Interviewer: The target is a globin from Luteibacter: MNLSHQINEAFATRQMPELVADTSRPHISDREDAESVSHLSREKLDWSLLQKHADALYAMTPAAFRYYLPRFMVVAMEPSDITPLFVSPILQMLDAGPDESYWSDRFRHFWLGMTVAEYEAVKAWLVFMASSDDFGLDDIVLARCFDTVDLLCRAGDV

The starting binder is an 89-residue minibinder: MSEKEKKDLELKEEFHELQDEALELAEKGQKAKKDKDDEAAKKFIEEGEDLLEKMEKIAKDIGDEDEKESLKRRVERLKQAFKQIEKKN

Predicted starting complex, target first:
Amino acid sequence: MNLSHQINEAFATRQMPELVADTSRPHISDREDAESVSHLSREKLDWSLLQKHADALYAMTPAAFRYYLPRFMVVAMEPSDITPLFVSPILQMLDAGPDESYWSDRFRHFWLGMTVAEYEAVKAWLVFMASSDDFGLDDIVLARCFDTVDLLCRAGDV
Amino acid sequence: MSEKEKKDLELKEEFHELQDEALELAEKGQKAKKDKDDEAAKKFIEEGEDLLEKMEKIAKDIGDEDEKESLKRRVERLKQAFKQIEKKN
């Protein structure tokens, strides 16, 4: 089973929600990115669309975030000529740190309470993204992100 | 629509056009690096960085503070992408 299959299987039960863009978010441009993605099921998202709307995840509802997240991870693994800019929200959220005292309510709604399989898929993805300099990502950031996912799994006790 | 909102919309339209051009230049720069054409790669990177300077000025002129924050983040992320292209062998 390859990593893409593991990721898709881990998130397979997440259904496309009725609401994708969270209109309460203050950043209009981020909401516009989420809206541009919102008309498509996750499997129809490709590199070009995600790179153009790289901040979409910031402005999603928690349900939409969990539904679309596996696709952002899988597409980011594709060989590419430049850094996948659309993973930046994933990394910024997780880099907030392996310190629970900094977890906002929104972070908890996005990340807490996932299944063990979902957390393992995210960790495997982080390791894959760290395995090559071609993605242009900071190994120290990736390591902190990995630690955060470990902590999420233990805190959620799922 | 307020005058502030109309100005911000005009600025964002220009920002998005420059961003599309900068993304195309990043793609060309990376391809040139993979082809070992360092002179072409340097040219594409320099052109992209010129566009980023224009984008940064636009972001500073945005009136809505939340939008300004969002656009500045986008400029910084794209600057890092060009820096990564320069570092590749």
């Amino acid at each position: 089973m390859n990593l893409s299959h593991q990721i898709n299987e881990a998130f397979a039960t997440r259904q496309m929600p009725e609401l994708v863009a969270d209109t309460s978010r203050p950043h209009i441009s981020d909401r516009e990115d989420a809206e541009s993605v919102s008309h498509l099921s996750r499997e129809k998202l490709d590199w070009s669309l995600l790179q153009k709307h790289a901040d979409a995840l910031y402005a999603m509802t928690p349900a939409a975030f969990r539904y679309y997240l596996p696709r952002f991870m899988v597409v980011a693994m594709e060989p590419s000529d430049i850094t996948p800019l659309f993973v930046s929200p994933i990394l910024q959220m997780l880099d907030a740190g392996p310190d629970e005292s900094y977890w906002s309510d929104r972070f908890r709604h996005f990340w807490l309470g996932m299944t063990v399989a979902e957390y393992e898929a995210v960790k495997a993805w982080l390791v894959f993204m760290a395995s090559s300099d071609d993605f242009g990502l900071d190994d120290i950031v990736l390591a902190r992100c990995f630690d955060t996912v470990d902590l999420l799994c233990r805190a959620g006790d799922v | 629509m307020s005058e502030k909102e109309k100005k911000d919309l005009e600025l964002k339209e220009e920002f998005h056009e420059l961003q599309d051009e900068a993304l195309e230049l990043a793609e060309k720069g990376q391809k040139a690096k993979k082809d070992k054409d360092d002179e072409a790669a340097k040219k594409f990177i320099e052109e992209g960085e010129d566009l980023l300077e224009k984008m940064e000025k636009i972001a500073k002129d945005i009136g809505d503070e939340d939008e300004k924050e969002s656009l500045k983040r986008r400029v910084e992320r794209l600057k890092q992408a060009f820096k990564q292209i320069e570092k590749k062998n």

Where do they meet?

Designer: The binder's third helix lies against target residues P26 to D33 and D55, reaching on to L85 and G136. Its first helix meets target K52 and D81. None of these binders has been made or assayed; structures and binding effects alike are computed.

Interviewer: What does the binder mutation Q84N do? Q84 rests against target G136.

Designer: Predicted binding is about the same, so the starting design remains the incumbent. Asparagine keeps the contact and adds a hydrogen bond to the G136 backbone, for no evident gain.

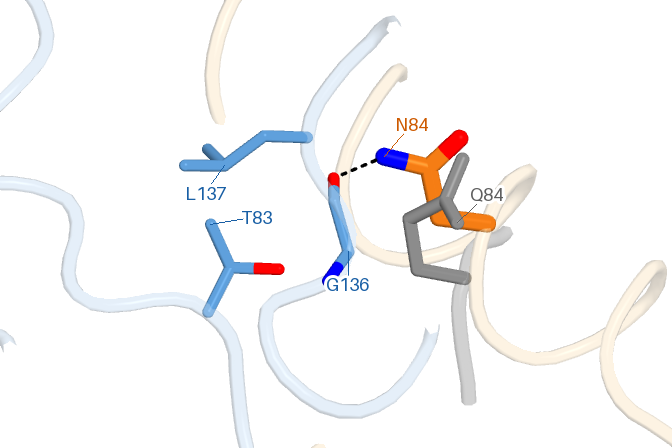
Q84N beside target T83, G136 and L137, with the old side chain gray, the new one orange and target residues blue. Dashes in these pictures mark polar contacts in a single prediction; only those that persist from model to model count as bonds in the text.

Interviewer: And L71S+R73W? L71 grazes target S29, while R73 forms salt bridges with target D30 and D55 and leans on Y58.

Designer: The pair is predicted to weaken binding greatly. The mutant cannot be placed reliably on the target. Lost salt bridges are a plausible cause, though serine could also unsettle the helix.

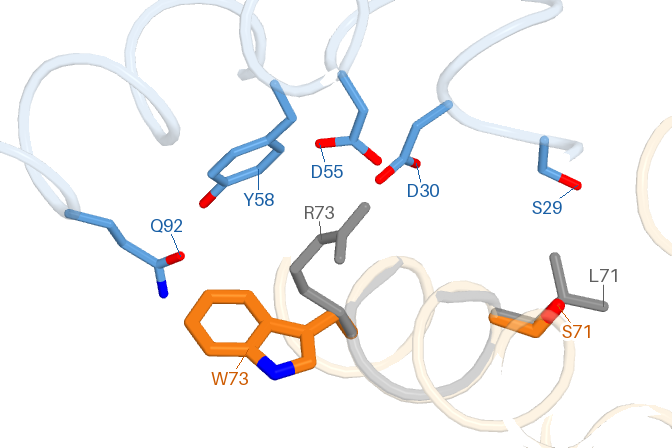
L71S+R73W overlaid on the incumbent's pose, near target S29, D30, D55 and Y58.

Interviewer: A26K+R73L changes the same arginine, plus an alanine that just reaches target I82.

Designer: Much weaker binding is predicted here too, with no dependable pose. Leucine cannot pair with the target's aspartates, but the lysine's share of the loss is unknown.

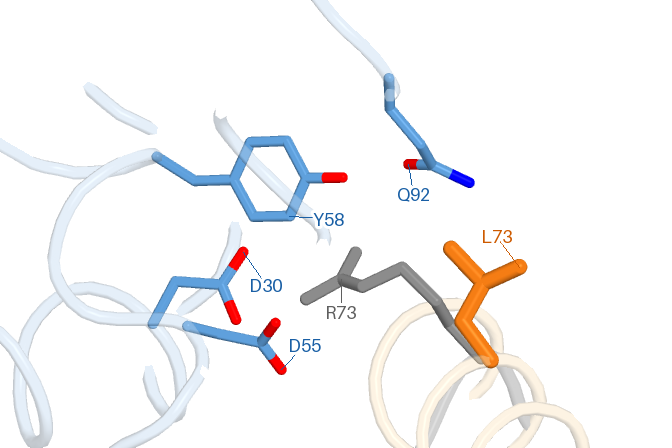
R73L overlaid on the incumbent's pose, near target D30, D55 and Y58.

Interviewer: What about Q30N, where the first helix lies against target D81?

Designer: It leaves predicted binding essentially unchanged and is not kept. Asparagine still touches D81 and gains a hydrogen bond to its backbone, which may only replace a bond to water.

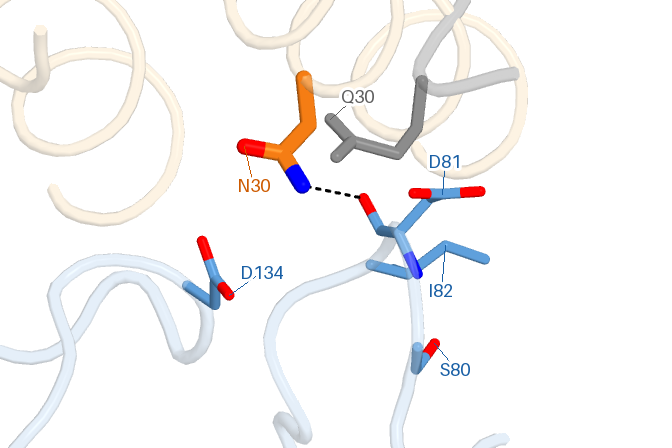
Q30N with target S80, D81 and I82.

Interviewer: And Q30A, at that same contact with target D81?

Designer: This mutation is predicted to strengthen binding, and the mutant becomes the incumbent. Alanine still sits against D81. It favors a helix and has no flexible polar group to immobilize, so it may make the contact more cheaply than either amide.

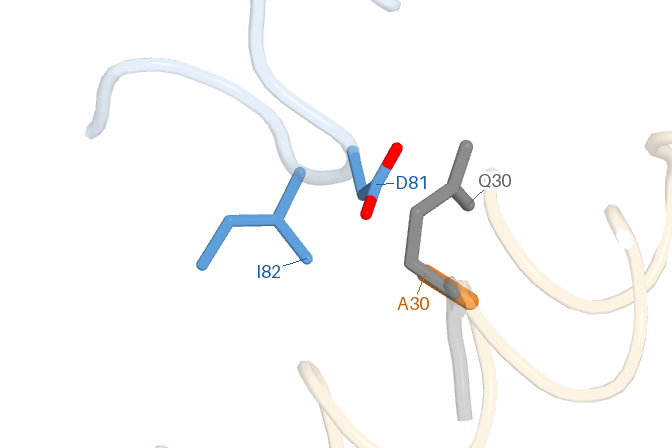
Q30A with target D81 and I82.

Interviewer: Binder S70 touches target H27 and hydrogen-bonds to D30. How does S70A fare?

Designer: Binding is expected to stay level, so serine remains. Alanine only brushes D30, which suggests that the hydroxyl's bond contributes little overall.

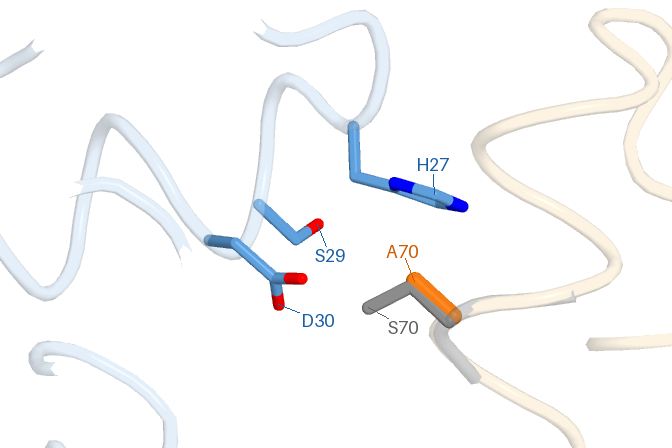
S70A with target H27, S29 and D30.

Interviewer: Take E67Y+R77L. E67 nestles against target I28 and S29, hydrogen-bonding to both backbones and the serine side chain. R77 pairs with target D55 and touches L85.

Designer: Together they are predicted to weaken binding severely. No trustworthy pose emerges. Each mutation removes a charged group with polar partners on the target, so either or both could be responsible.

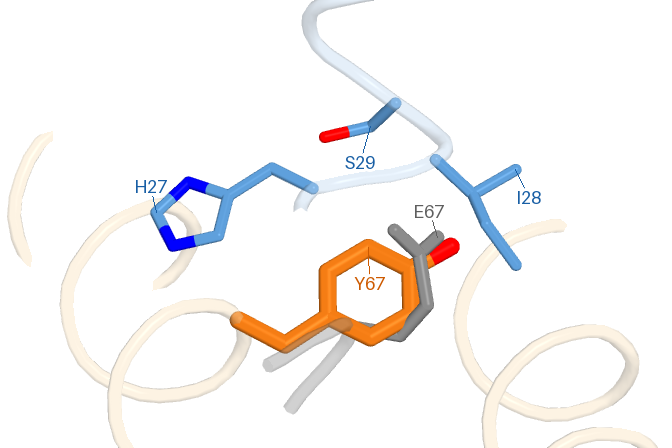
E67Y with target H27, I28 and S29.

Interviewer: What of H16Y+Q84V? H16 has no consistent target partner, and Q84 meets target G136.

Designer: The prediction is stronger binding, and both join Q30A in the incumbent. Tyrosine hydrogen-bonds to target S29, while valine keeps the G136 contact. The tyrosine's longer reach may help, as may a compact nonpolar group at position 84, but their effects cannot be separated.

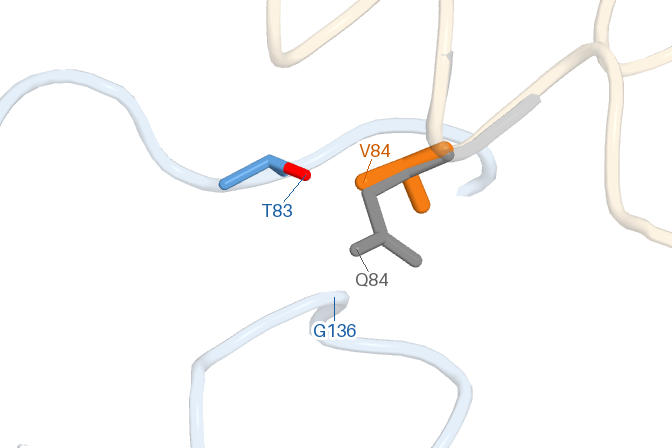
Q84V with target T83 and G136.

Interviewer: Binder R74 makes salt bridges with target D30, D33 and D55, lies against S29 and D55, and bonds to the S29 backbone. What happens with R74K?

Designer: Predicted binding hardly moves, and arginine stays. Lysine retains the bridges to D33 and D55, while binder E27 replaces binder I85 against target I82. The positive charge seems to matter more than arginine's full set of contacts.

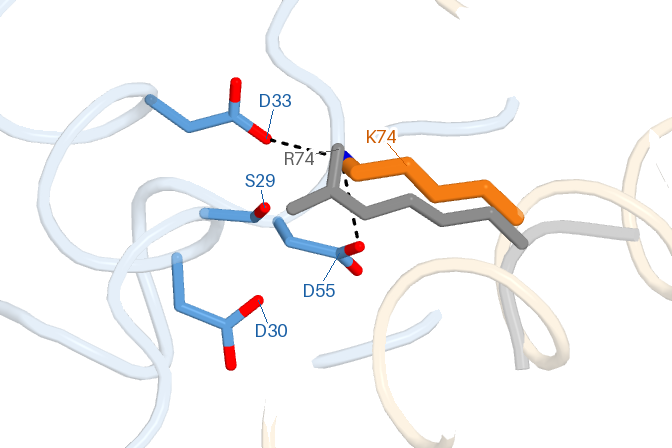
R74K with target S29, D30, D33 and D55.

Interviewer: And D20F+E67W? In the incumbent, D20 only skims target K52, and E67 has its hydrogen bonds to target I28 and S29.

Designer: This mutant is predicted to bind far more weakly. Phenylalanine settles against K52 and tryptophan against I28, but the glutamate's hydrogen bonds vanish. Binder E69 also loses its bond to target H27, binder Y16 switches from target S29 to E32, and binder S70 picks up S29. Losing the carboxylate at 67 is a likely cause, although D20F may contribute.

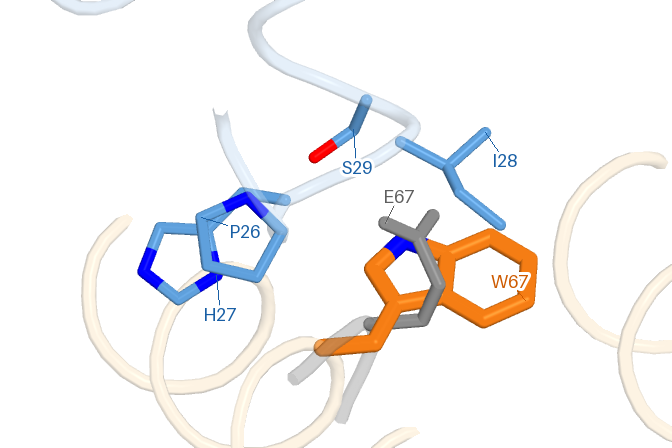
E67W with target P26, H27, I28 and S29.

Interviewer: How about E27L+R73N? E27 lightly touches target W47 and I82, and R73 bridges target D30 and D55 beside Y58.

Designer: That combination is predicted to weaken binding. Leucine makes firmer contact with I82, but asparagine finds no lasting partner. Any gain in packing probably fails to repay the lost salt bridges.

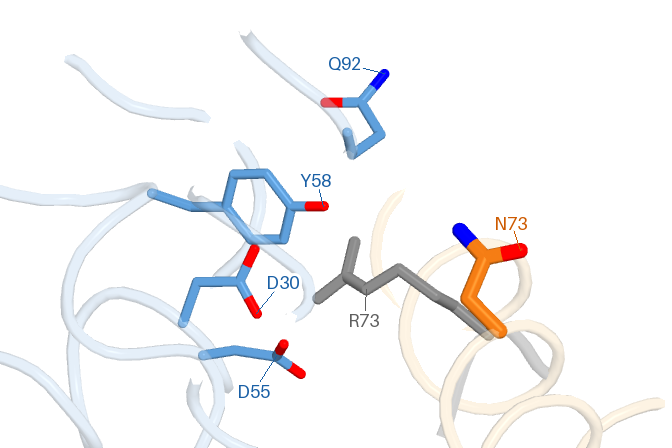
R73N with target D30, D55 and Y58.

Interviewer: What does E67I do alone, replacing the glutamate bonded to target I28 and S29?

Designer: Predicted binding weakens sharply. Isoleucine touches I28, but its side chain cannot hydrogen-bond. Binder E69 loses its bond to target H27, and binder R74 no longer lies snugly against target S29 and D55. The glutamate therefore appears to hold neighboring contacts in place as well as its own.

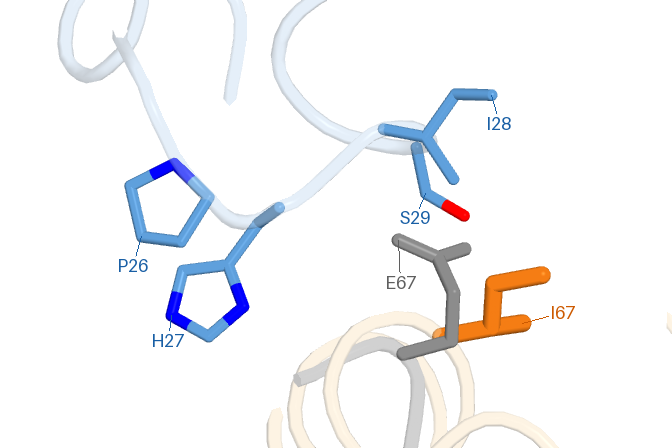
E67I with target P26, H27, I28 and S29.

Interviewer: Consider E67D+R74K, which alters both that glutamate and the arginine facing target D30, D33 and D55.

Designer: No real change in binding is predicted, and the incumbent stands. Aspartate touches target I28 and bonds to the S29 backbone, while lysine bridges D33 and D55. Binder Q19 and L23 gain contacts with target K52, and binder Y16 moves from target S29 to E32. Binder D66 and E69 lose contacts with target P26 and H27, respectively. Keeping both charges apparently preserves enough of the polar network.

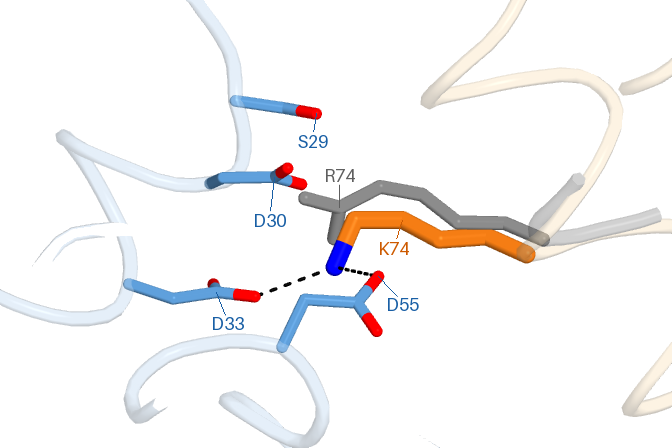
R74K with target S29, D30, D33 and D55.

Interviewer: And R73M by itself, at the arginine contacting target D30, D55 and Y58?

Designer: It is predicted to weaken binding. Methionine merely grazes target Q92. Binder Y16 gains a bond to target E32, and binder E69 loses its bond to target H27. A long, flexible side chain seems insufficient here without the charge.

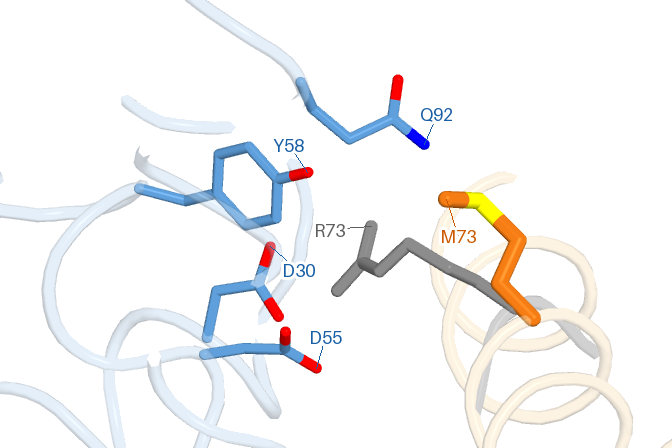
R73M with target D30, D55, Y58 and Q92.

Interviewer: Binder R77 pairs with target D55 and rests on L85. What follows from R77I?

Designer: A large weakening of binding is predicted. Isoleucine contacts target L85 and S88 but gives up the salt bridge. Binder R74 also loses its hold on target S29 and D30. As with E67I, one replacement appears to disturb a wider network, and extra packing does not compensate.

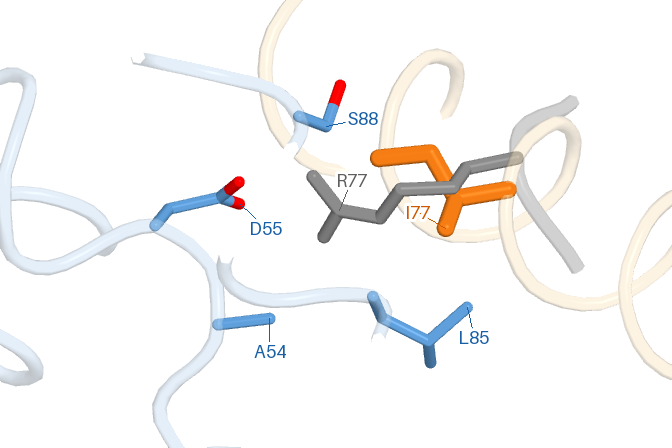
R77I with target A54, D55, L85 and S88.

Interviewer: Which design comes out best overall?

Designer: The one carrying H16Y+Q30A+Q84V. It is predicted to bind much more strongly than the start, and its interface is modelled with confidence.

Its sequence is: MSEKEKKDLELKEEFYELQDEALELAEKGAKAKKDKDDEAAKKFIEEGEDLLEKMEKIAKDIGDEDEKESLKRRVERLKQAFKVIEKKN

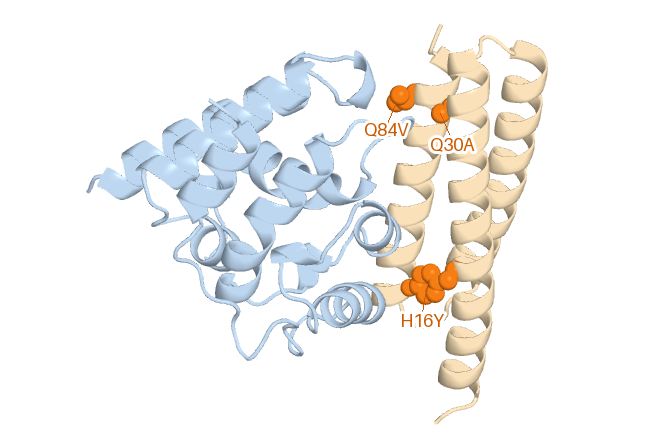
The whole final complex, with the target pale blue, the binder pale orange and the side chains of H16Y+Q30A+Q84V as orange spheres.

Interviewer: So what does this target want from a binder?

Designer: The predictions favor a third helix that matches the site's charges and hydrogen bonds. Binder positions 73, 74 and 77 need positive side chains facing the target's acidic patch of D30, D33 and D55. Arginine is favored at 73 and 77 over the uncharged replacements tried, and lysine serves about equally at 74. Binder position 67 wants a carboxylate against target I28 and S29, either glutamate or, at least alongside R74K, aspartate.

The predicted gains lie around that center: alanine at binder position 30 against target D81, and, as a pair, tyrosine at 16 near target S29 with valine at 84 against target G136. Avoid trading the central charges for hydrophobic or aromatic side chains, even where they pack well. Nor should a single hydrogen bond be assumed to matter, since adding one with asparagine at binder position 30 or 84, or removing one at 70, leaves predicted binding much as it is.